# Antibody Fv design against a YwbE family protein

YwbE family protein, the target: MAGQNRNEISPGQEVDIVLKQDQRSGKTTRGTVKDILTKSPNHPHGIKVRLQDGQVGRVKQIINE

Starting Fv, numbered sequentially along each chain: VH: QVQLVQSGAEVKKPGSSVKVSCKASGGNFGYTRTNWVRQAPGQGLEWMGGIVPVSGYTNYAQKFQGRVTITADKSTSTAYMELSSLRSEDTAVYYCARRLPLSPPNREVEQVWGQGTTVTVSS VL: QSVLTQPPSASGTPGQRVTISCSGSSSTIGGGNVNWYQQLPGTAPKLLIYDNNERASGVPDRFSGSKSGTSASLAISGLQSEDEADYYCAANDVNTNQRVFGGGIKLTVL

Backbone model:
């Protein structure tokens, strides 16, 4: 599944993330990865990242366009 | 205004390699993915792979894994695609493309393509 | 051949509405985002639609995109002669991280 494996995510990639406040709704926020915060090689709810604008959430989709 | 300018046309023999350059002007080269797409004469578009220059992250189309290498030089804002072990079926126009940052106020996506580089492989 | 399936051709007359289809799978169109590209003869492709239904910068609102299940559609209303082009759908396979294109459809404006 997209965003669950750390090796698929790198700084500079564009992603859709789910912010903590949006977990119930599932609303996504689009941005560019700055930091990868999850240390483990995978996470069932998505790898946690910080975007360039400072927002933090779990990756739901990687934008390869 | 962002532009992508590619290197000139190439004529190659089977078994050789070709390296196509794609120089970007404007934009955030490091934090913007560059994709490579080719189109054989009379055929459709075919994704080859892409790179995110700041991290060096690459992913390649399965068909080209082992023959394609995509690199970037941040100091010159230039991406490169090298295809080795060329065959006649690699004759195509090779394009680079970049997805630009969202533009306020509408935050509409813009994608810029290079002019294309014709590579002809013949014996 | 193409991972995404498009009919080979379509036609219409000026002023008509035409719909161009694209069929994929649960891991491509179903799970991913669909883009549409226009390619005029002798030119590089141009992005029309991204994220299934969002128009790219500068694209007129007579172009619209949608998807349902594993199929996507591009609609062109008020057809004009300059709309004569090849049209490609594209998506990312969310399981393999492969970017895939449809085979393209030639639109002729009569």
């Amino acid at each position: 599944m997209a965003g669950q494996n750390r090796n698929e995510i790198s700084p500079g990639q564009e992603v859709d993330i789910v912010l903590k406040q949006d977990q119930r709704s599932g609303k996504t926020t689009r941005g560019t990865v700055k930091d990868i915060l999850t240390k483990s090689p995978n996470h069932p709810h998505g790898i946690k990242v910080r975007l360039q604008d400072g927002q933090v959430g779990r990756v739901k989709q990687i934008i390869n366009e | 205004q962002v532009q992508l300018v590619q290197s000139g046309a190439e004529v190659k023999k089977p078994g050789s390699s070709v390296k196509v350059s794609c120089k970007a002007s404007g934009g955030n080269f490091g934090y913007t993915r560059t994709n490579w797409v080719r189109q054989a004469p009379g055929q459709g578009l075919e994704w080859m792979g892409g790179i995110v220059p700041v991290s060096g992250y690459t992913n390649y189309a399965q068909k080209f894994q082992g023959r394609v290498t995509i690199t970037a030089d941040k100091s010159t804002s230039t991406a490169y695609m090298e295809l080795s072990s060329l065959r006649s079926e690699d004759t195509a126009v090779y394009y680079c493309a970049r997805r630009l940052p969202l533009s306020p106020p509408n935050r509409e996506v813009e994608q810029v393509w290079g002019q294309g580089t014709t590579v002809t492989v013949s014996s | 051949q193409s991972v995404l399936t498009q009919p080979p051709s379509a036609s219409g007359t000026p002023g008509q509405r035409v719909t161009i289809s694209c069929s994929g799978s649960s891991s491509t169109i179903g799970g991913g985002n669909v883009n549409w590209y226009q390619q005029l003869p002798g030119t590089a492709p141009k992005l029309l639609i991204y994220d299934n239904n969002e128009r790219a910068s500068g694209v007129p609102d007579r172009f619209s995109g949608s998807k349902s299940g594993t199929s996507a559609s591009l609609a062109i209303s008020g057809l004009q002669s300059e709309d004569e082009a090849d049209y490609y759908c594209a998506a990312n396979d969310v399981n393999t991280n492969q970017r895939v294109f449809g085979g393209g459809i030639k639109l002729t404006v009569l």

All structures and binding effects described here were computed; none were measured.

## CDR-H1 and neighboring VH and VL positions

The first mutant, VH p.Tyr31Thr / VL p.Asn35Arg, was strongly disfavored by the calculation relative to the starting design. VH Tyr31 had rested against target Gly12 and Gln52, and VL Asn35 had hydrogen-bonded to target Glu65. Arginine may have been too long to replace the amide, but the mutant could not be placed reliably.

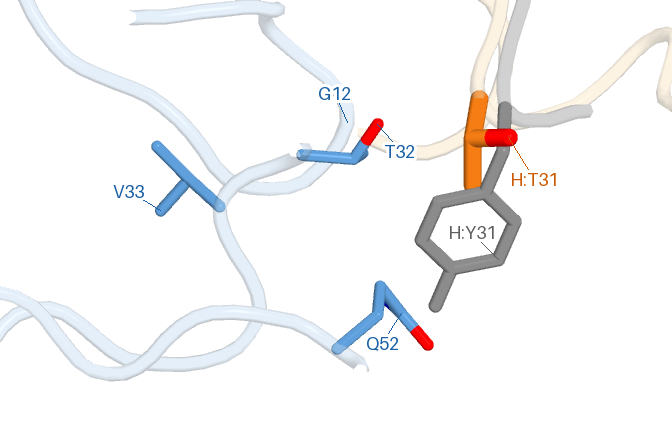
VH p.Tyr31Thr overlaid on the earlier pose, with the old side chain gray, the new one orange and target residues, including Gly12 and Gln52, blue. These views use one predicted model apiece and draw its polar contacts as dashes; the discussion ignores those that don't recur across predictions.

Predicted affinity fell with VH p.Tyr31Trp / VH p.Arg33His. Tryptophan kept the tyrosine's contacts and added target Pro11, while histidine still lay against target Asn64. However, VH Asn35 lost its hydrogen bond to the target Asn64 backbone, which may have outweighed the broader ring contact.

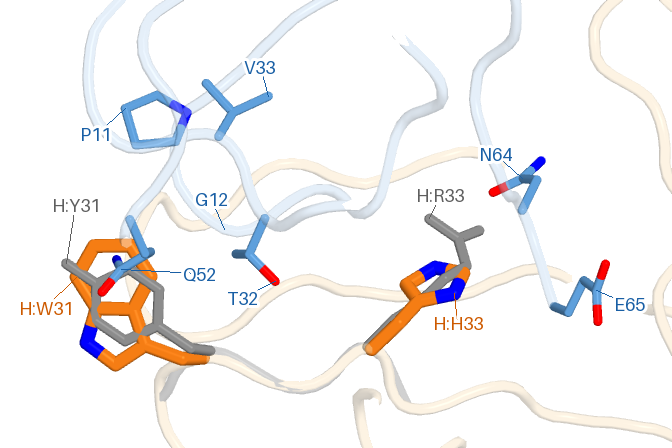
VH p.Tyr31Trp / VH p.Arg33His with target Pro11, Gly12, Gln52 and Asn64.

VL p.Asn35Asp / VL p.Tyr50Pro was expected to reduce affinity greatly, and gave no dependable structure. Aspartate replaced a hydrogen-bond partner of target Glu65 with a potentially repulsive charge. Framework VL Tyr50 had only grazed that glutamate, but proline could have distorted the binder's backbone.

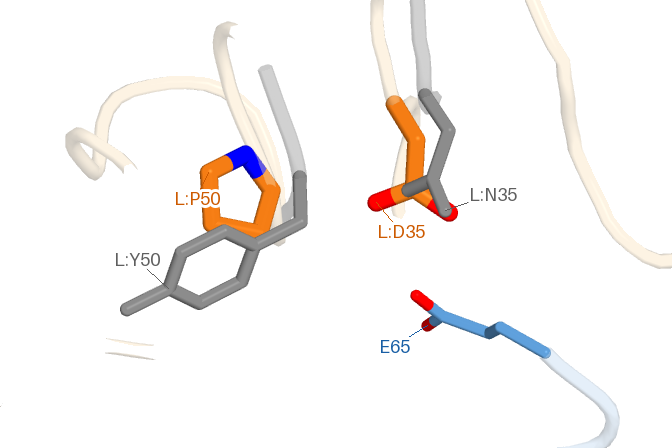
VL p.Asn35Asp / VL p.Tyr50Pro with target Glu65.

For VH p.Arg33Pro / VH p.Tyr57Phe, the predicted effect was negative. The binder shifted, moving the ring from target Glu8, Ser10 and Gln13 to Ala2, Glu8 and Ile62. Proline still touched target Asn64, which gained hydrogen bonds from VH Asn35 and Gly50. These apparently did not compensate for VH Val52 and Ser55 leaving target Gly12 and Pro11.

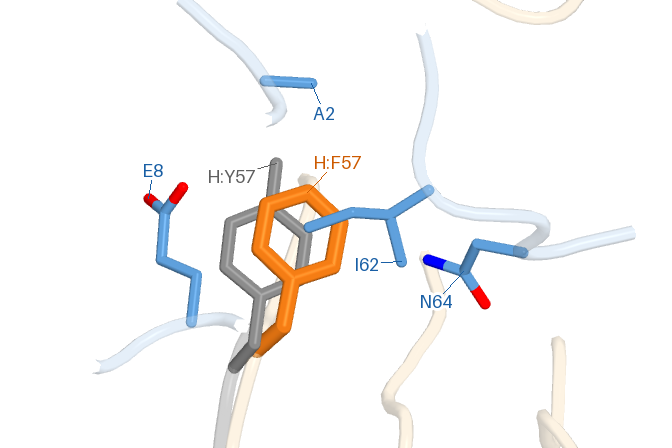
VH p.Tyr57Phe with target Ala2, Glu8 and Ile62, the old binder overlaid on the new pose.

Predicted affinity rose with VH p.Tyr31Leu / VH p.Asn35Thr, which became the running best. In a shifted pose, leucine gave up the tyrosine's contacts and only brushed target Glu14 and Thr32. Whereas asparagine had bonded to the target Asn64 backbone, threonine lay against target Glu65 and bonded to its backbone.

VH Arg33 and Trp47 gained hydrogen bonds to the backbone of target Ile63 and Asn64, respectively, while VH Val52 and Ser55 released target Gly12 and Pro11. A better hold on the target's C-terminal tail plausibly explained the gain, though neither mutation was tested alone.

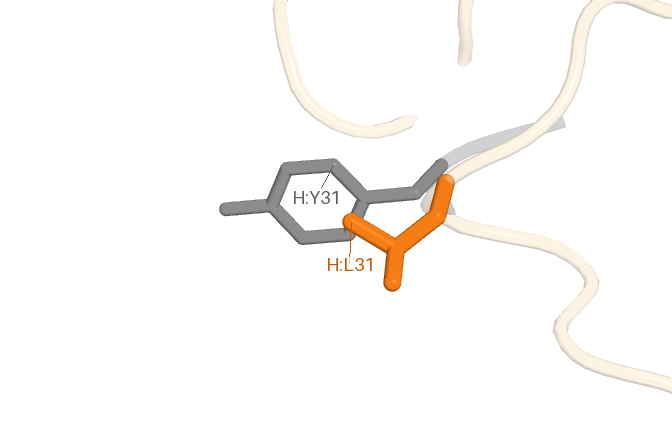
VH p.Tyr31Leu, the old binder overlaid on the new pose.

VH p.Thr35Asn / VH p.Tyr57Phe was disfavored by the calculation against this new running best. The restored asparagine bonded to the backbone of target Asn64 and Glu65, but VH Arg33 and Trp47 lost their bonds to the tail. Phenylalanine stayed against target Gly12 and Gln13 and added Ser10, yet lost the tyrosine's hydrogen bond to Gln13. Either mutation could have been responsible.

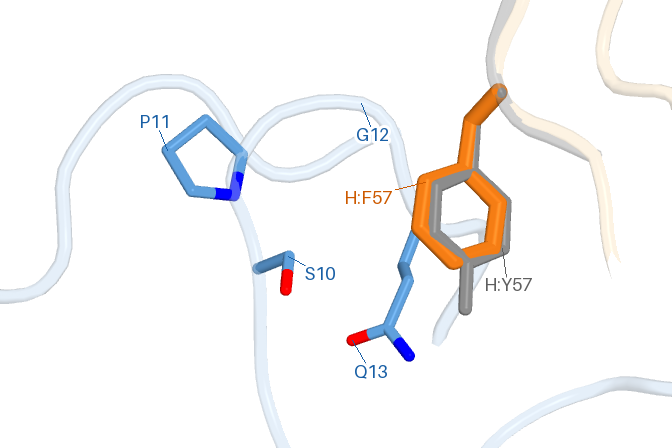
VH p.Tyr57Phe with target Ser10, Gly12 and Gln13.

## CDR-H2, CDR-L3 and their surroundings

With VH p.Tyr57Lys / VH p.Asn59His, predicted affinity fell steeply. The mutations removed the ring lying on target Gly12 and Gln13 and the amide hydrogen-bonded to target Asn64. A flexible lysine and a bulkier histidine may have been poor substitutes, although the new arrangement remained uncertain.

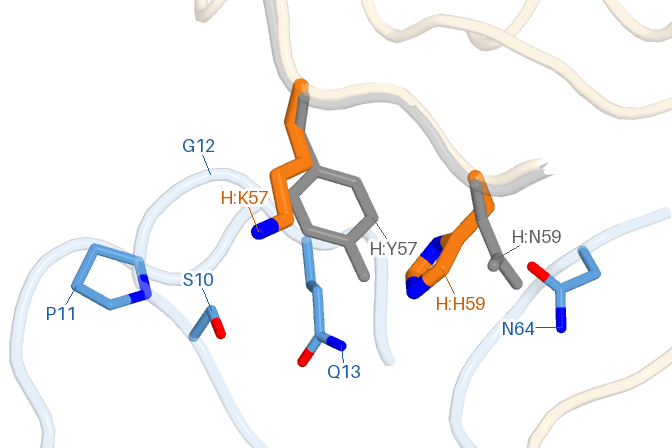
VH p.Tyr57Lys / VH p.Asn59His overlaid on the earlier pose, with target Gly12, Gln13 and Asn64.

The calculation strongly disfavored VH p.Arg33Leu / VL p.Asn92Asp. Leucine still touched target Asn64 but lost the arginine's salt bridge to target Glu14 and its bond to the Ile63 backbone. At VL 92, the hydrogen bond moved from the backbone of target Ile62 to that of Asn64, and the new carboxylate sat near target Glu65. The binder shifted and VH Thr35 and Trp47 lost their tail bonds, perhaps because both mutations worsened the charge match.

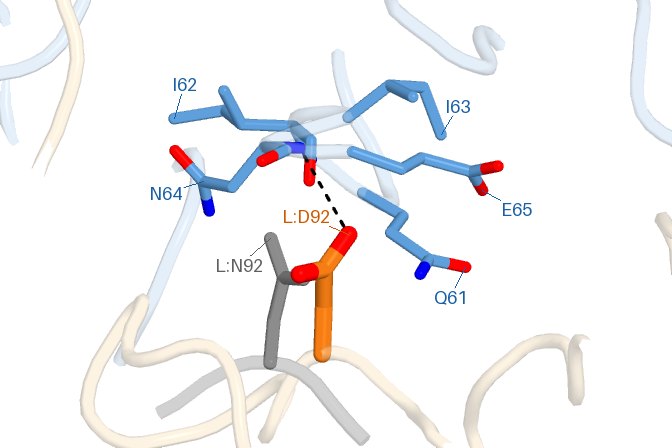
VL p.Asn92Asp with target Ile62, Asn64 and Glu65.

VH p.Gln111Lys / VL p.Asn92Ala had a large negative predicted effect and no well-defined binding mode. VH Gln111 had been marginal to target Glu65, whereas VL Asn92 had bonded to the target Ile62 backbone and rested against Asn64. Losing that asparagine was a plausible cause, though it was not isolated.

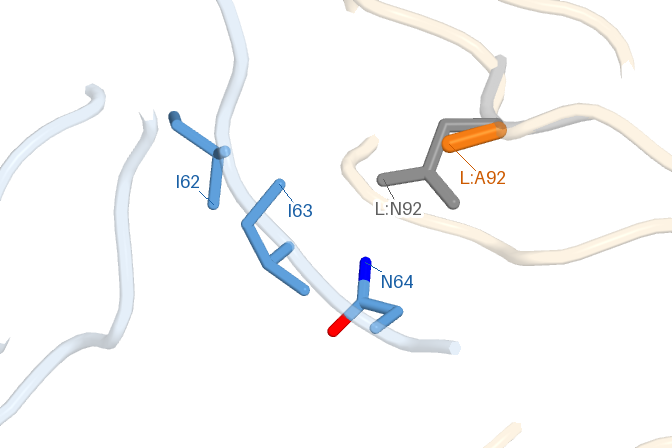
VL p.Asn92Ala overlaid on the earlier pose, with target Ile62, Ile63 and Asn64.

VL p.Asp51Tyr / VL p.Gln98Tyr was expected to reduce affinity sharply. The first tyrosine removed a like charge near target Asp16 but only skimmed Asp16 and Thr28; the second remained peripheral to target Asn64. These local changes did not explain the drop, although VL Asn33 and Val94 also lost contact with target Gln61 and Ala2.

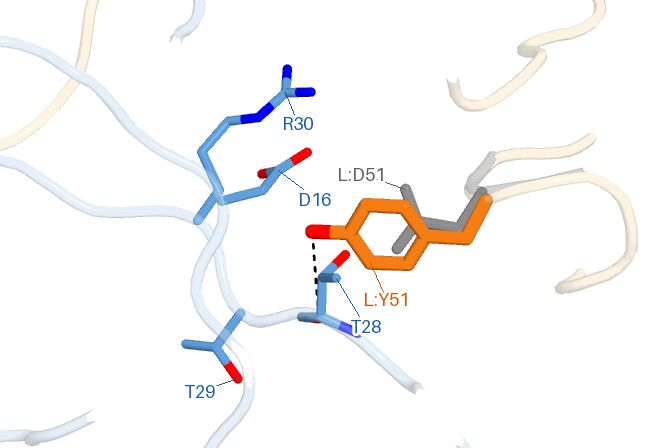
VL p.Asp51Tyr with target Asp16 and Thr28, the old binder overlaid on the new pose.

## The arginines facing target Glu14 and Glu65

For VH p.Asn59Tyr / VL p.Arg99Glu, predicted affinity fell far below the running best. Tyrosine touched target Asn64 without the former hydrogen bond, and glutamate turned a salt bridge with target Glu65 into a like-charge pairing. Repulsion probably contributed to the shifted pose, in which VH Thr35 left target Glu65 and VH Arg33 bonded to that residue's backbone instead of Ile63's.

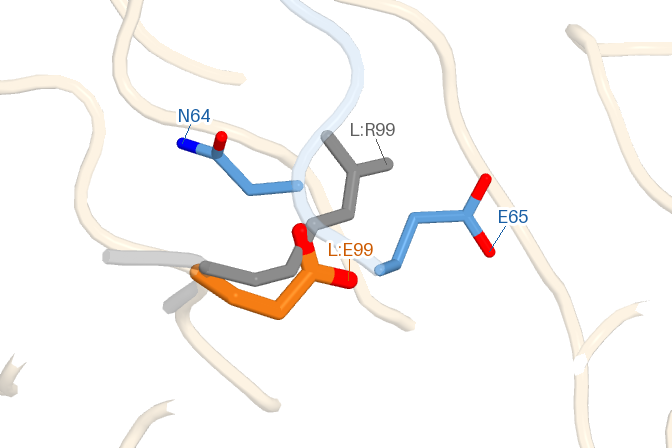
VL p.Arg99Glu with target Asn64 and Glu65.

VH p.Arg33Glu / VH p.Arg99Asp was heavily disfavored by the calculation. The arginines had formed salt bridges with target Glu14 and Glu65, respectively. No reliable complex emerged, consistent with placing acids opposite both glutamates.

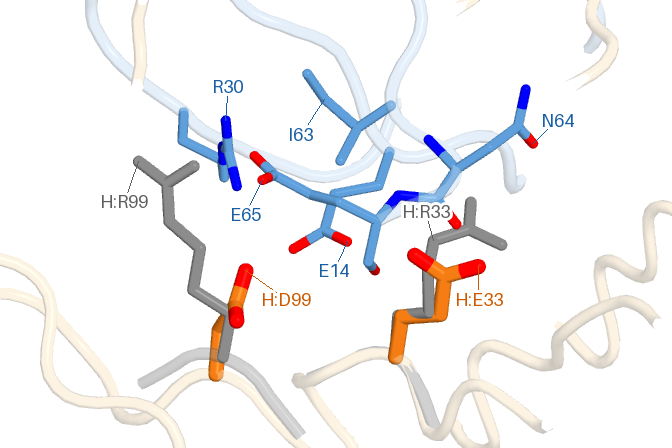
VH p.Arg33Glu / VH p.Arg99Asp overlaid on the earlier pose, with target Glu14, Arg30 and Glu65.

The predicted effect of VH p.Arg99Asp / VL p.Arg99Asp was strongly negative. Both arginines had paired with target Glu65, and short, acidic aspartates would be expected to lose both reach and attraction. The mutant's position on the target was unresolved.

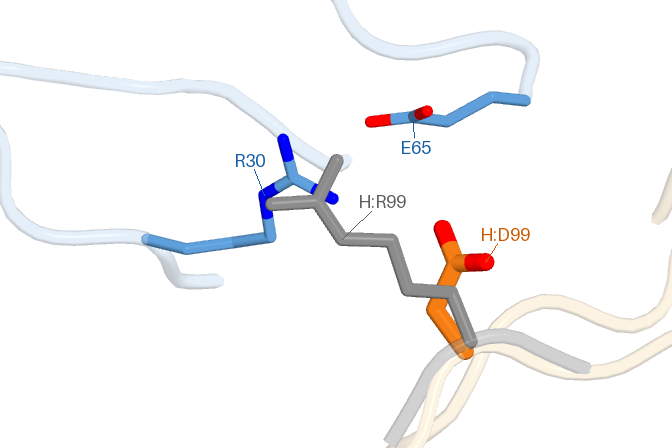
VH p.Arg99Asp overlaid on the earlier pose, with target Arg30 and Glu65.

VH p.Val54Ser / VH p.Arg99Tyr left predicted affinity essentially unchanged and was not carried forward. Serine traded contact with target Thr32 for a hydrogen bond to Gln52. Tyrosine replaced the salt bridge to target Glu65 with a hydrogen bond, while VL Asn35 lost its own bond to that residue. The serine's bond, or removal of a positive charge near target Arg30, may have offset the losses.

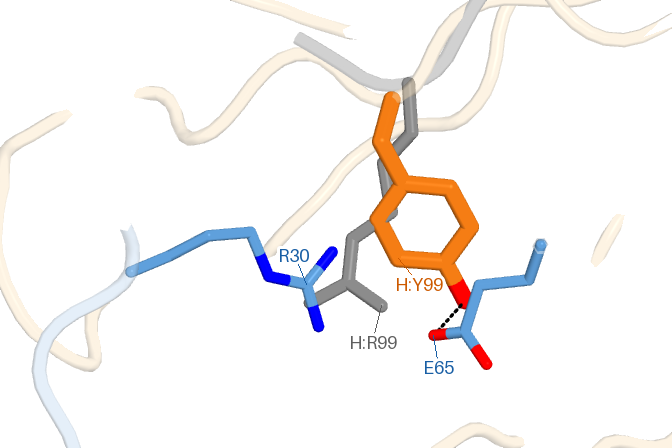
VH p.Arg99Tyr with target Arg30 and Glu65.

VH p.Arg33Glu / VL p.Gly31Arg was expected to reduce affinity severely, and could not be modelled with confidence. Glutamate reversed the charge facing target Glu14. Arginine added bulk where glycine had lightly touched target Met1, Ala2 and Gln61, so repulsion and crowding were both possible.

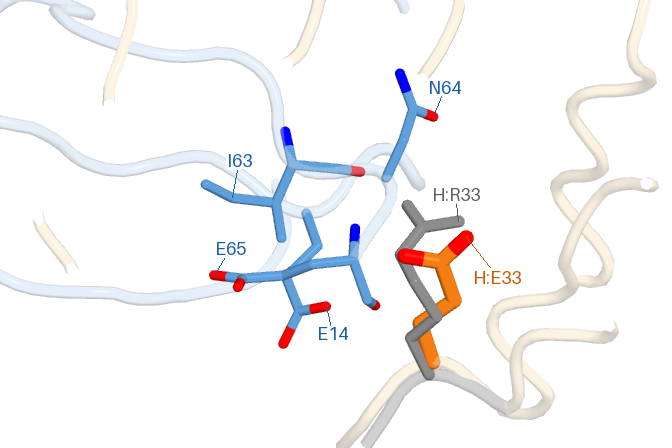
VH p.Arg33Glu overlaid on the earlier pose, with target Glu14, Ile63 and Asn64.

With VH p.Arg99Glu / VH p.Arg107Trp, predicted affinity fell sharply. The mutations removed positive charges near target Arg30 and Lys27, but also put an acid in place of a salt-bridge partner of target Glu65. That cost may have dominated, though there was no trustworthy structure to confirm it.

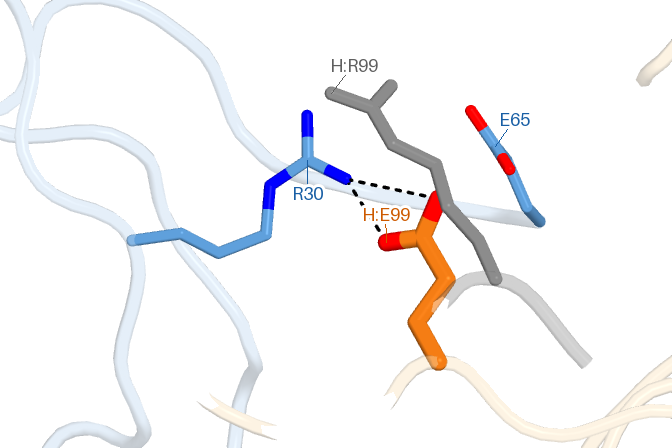
VH p.Arg99Glu with target Arg30 and Glu65.

## The rim of the interface

VH p.Leu31Asp / VL p.Gln98Thr was favored by the calculation and became the running best. Like their predecessors, aspartate only grazed target Glu14 and Thr32, and threonine scarcely reached target Asn64. VH Arg33 moved its hydrogen bond from the backbone of target Ile63 to that of Asn64, and the VL Asn97 backbone lost a bond to target Asn64. These contacts offered no clear explanation for the gain.

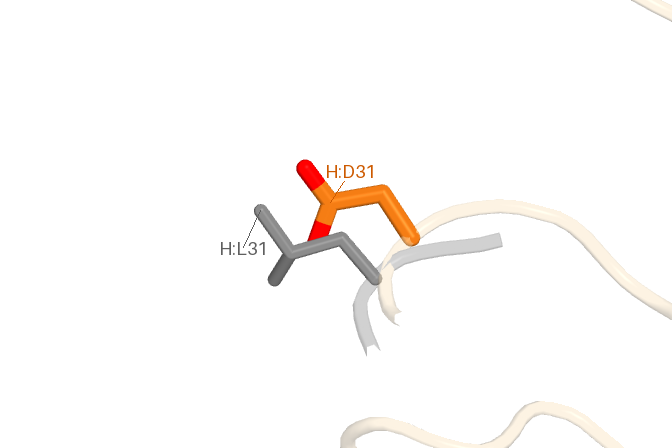
Close-up of VH p.Leu31Asp.

VH p.Tyr57Asp / VL p.Val94Phe had a large negative predicted effect on that running best. Aspartate still met target Gly12 and Gln13 but lost the hydrogen bond to Gln13, while phenylalanine kept valine's contact with target Ala2. VH Arg33 switched back to the target Ile63 backbone. Losing the tyrosine's ring and hydroxyl was a likely cost, although the added bulk at VL 94 could also have mattered.

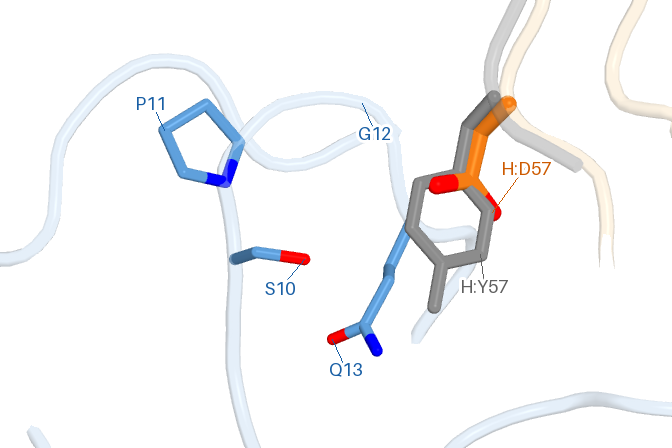
VH p.Tyr57Asp with target Gly12 and Gln13.

## The interface as a whole

The best design carried VH p.Tyr31Asp / VH p.Asn35Thr / VL p.Gln98Thr relative to the start. Its predicted affinity was far higher, and its interface was modelled with confidence.

Final Fv: VH: QVQLVQSGAEVKKPGSSVKVSCKASGGNFGDTRTTWVRQAPGQGLEWMGGIVPVSGYTNYAQKFQGRVTITADKSTSTAYMELSSLRSEDTAVYYCARRLPLSPPNREVEQVWGQGTTVTVSS VL: QSVLTQPPSASGTPGQRVTISCSGSSSTIGGGNVNWYQQLPGTAPKLLIYDNNERASGVPDRFSGSKSGTSASLAISGLQSEDEADYYCAANDVNTNTRVFGGGIKLTVL

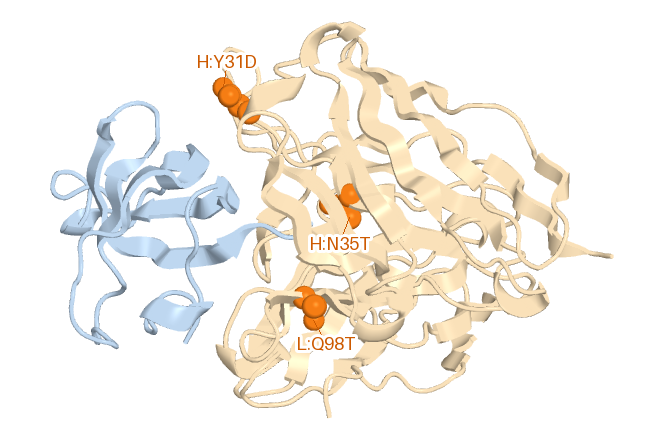
The final complex, with the target pale blue, the binder pale orange and side chains that differ from the start as orange spheres.

The predictions favored a binder that surrounded the target's C-terminal tail with hydrogen-bonding side chains. VH Arg33, Thr35 and Trp47 and VL Asn92 held its backbone, while VH Asn59 and VL Asn97 engaged target Asn64. Target Glu65 was met by the amide of VL Asn35 and by arginines at VH 99 and VL 99; tyrosine was tolerated at VH 99 alongside serine at VH 54. Beside the tail, the calculation preferred tyrosine at VH 57, which offered a ring for target Gly12 and Gln13 and a hydrogen bond to Gln13. VH 31 did not need an aromatic side chain.

The predictions argued most clearly against acids at VH 33, VH 99, VL 35, VL 92 and VL 99, near target Glu14 or Glu65. Every mutant that replaced VH Arg33, Tyr57 or Asn59, or VL Asn35 or Asn92, was also disfavored. Because all mutations came in pairs, these preferences for individual positions remained inferences.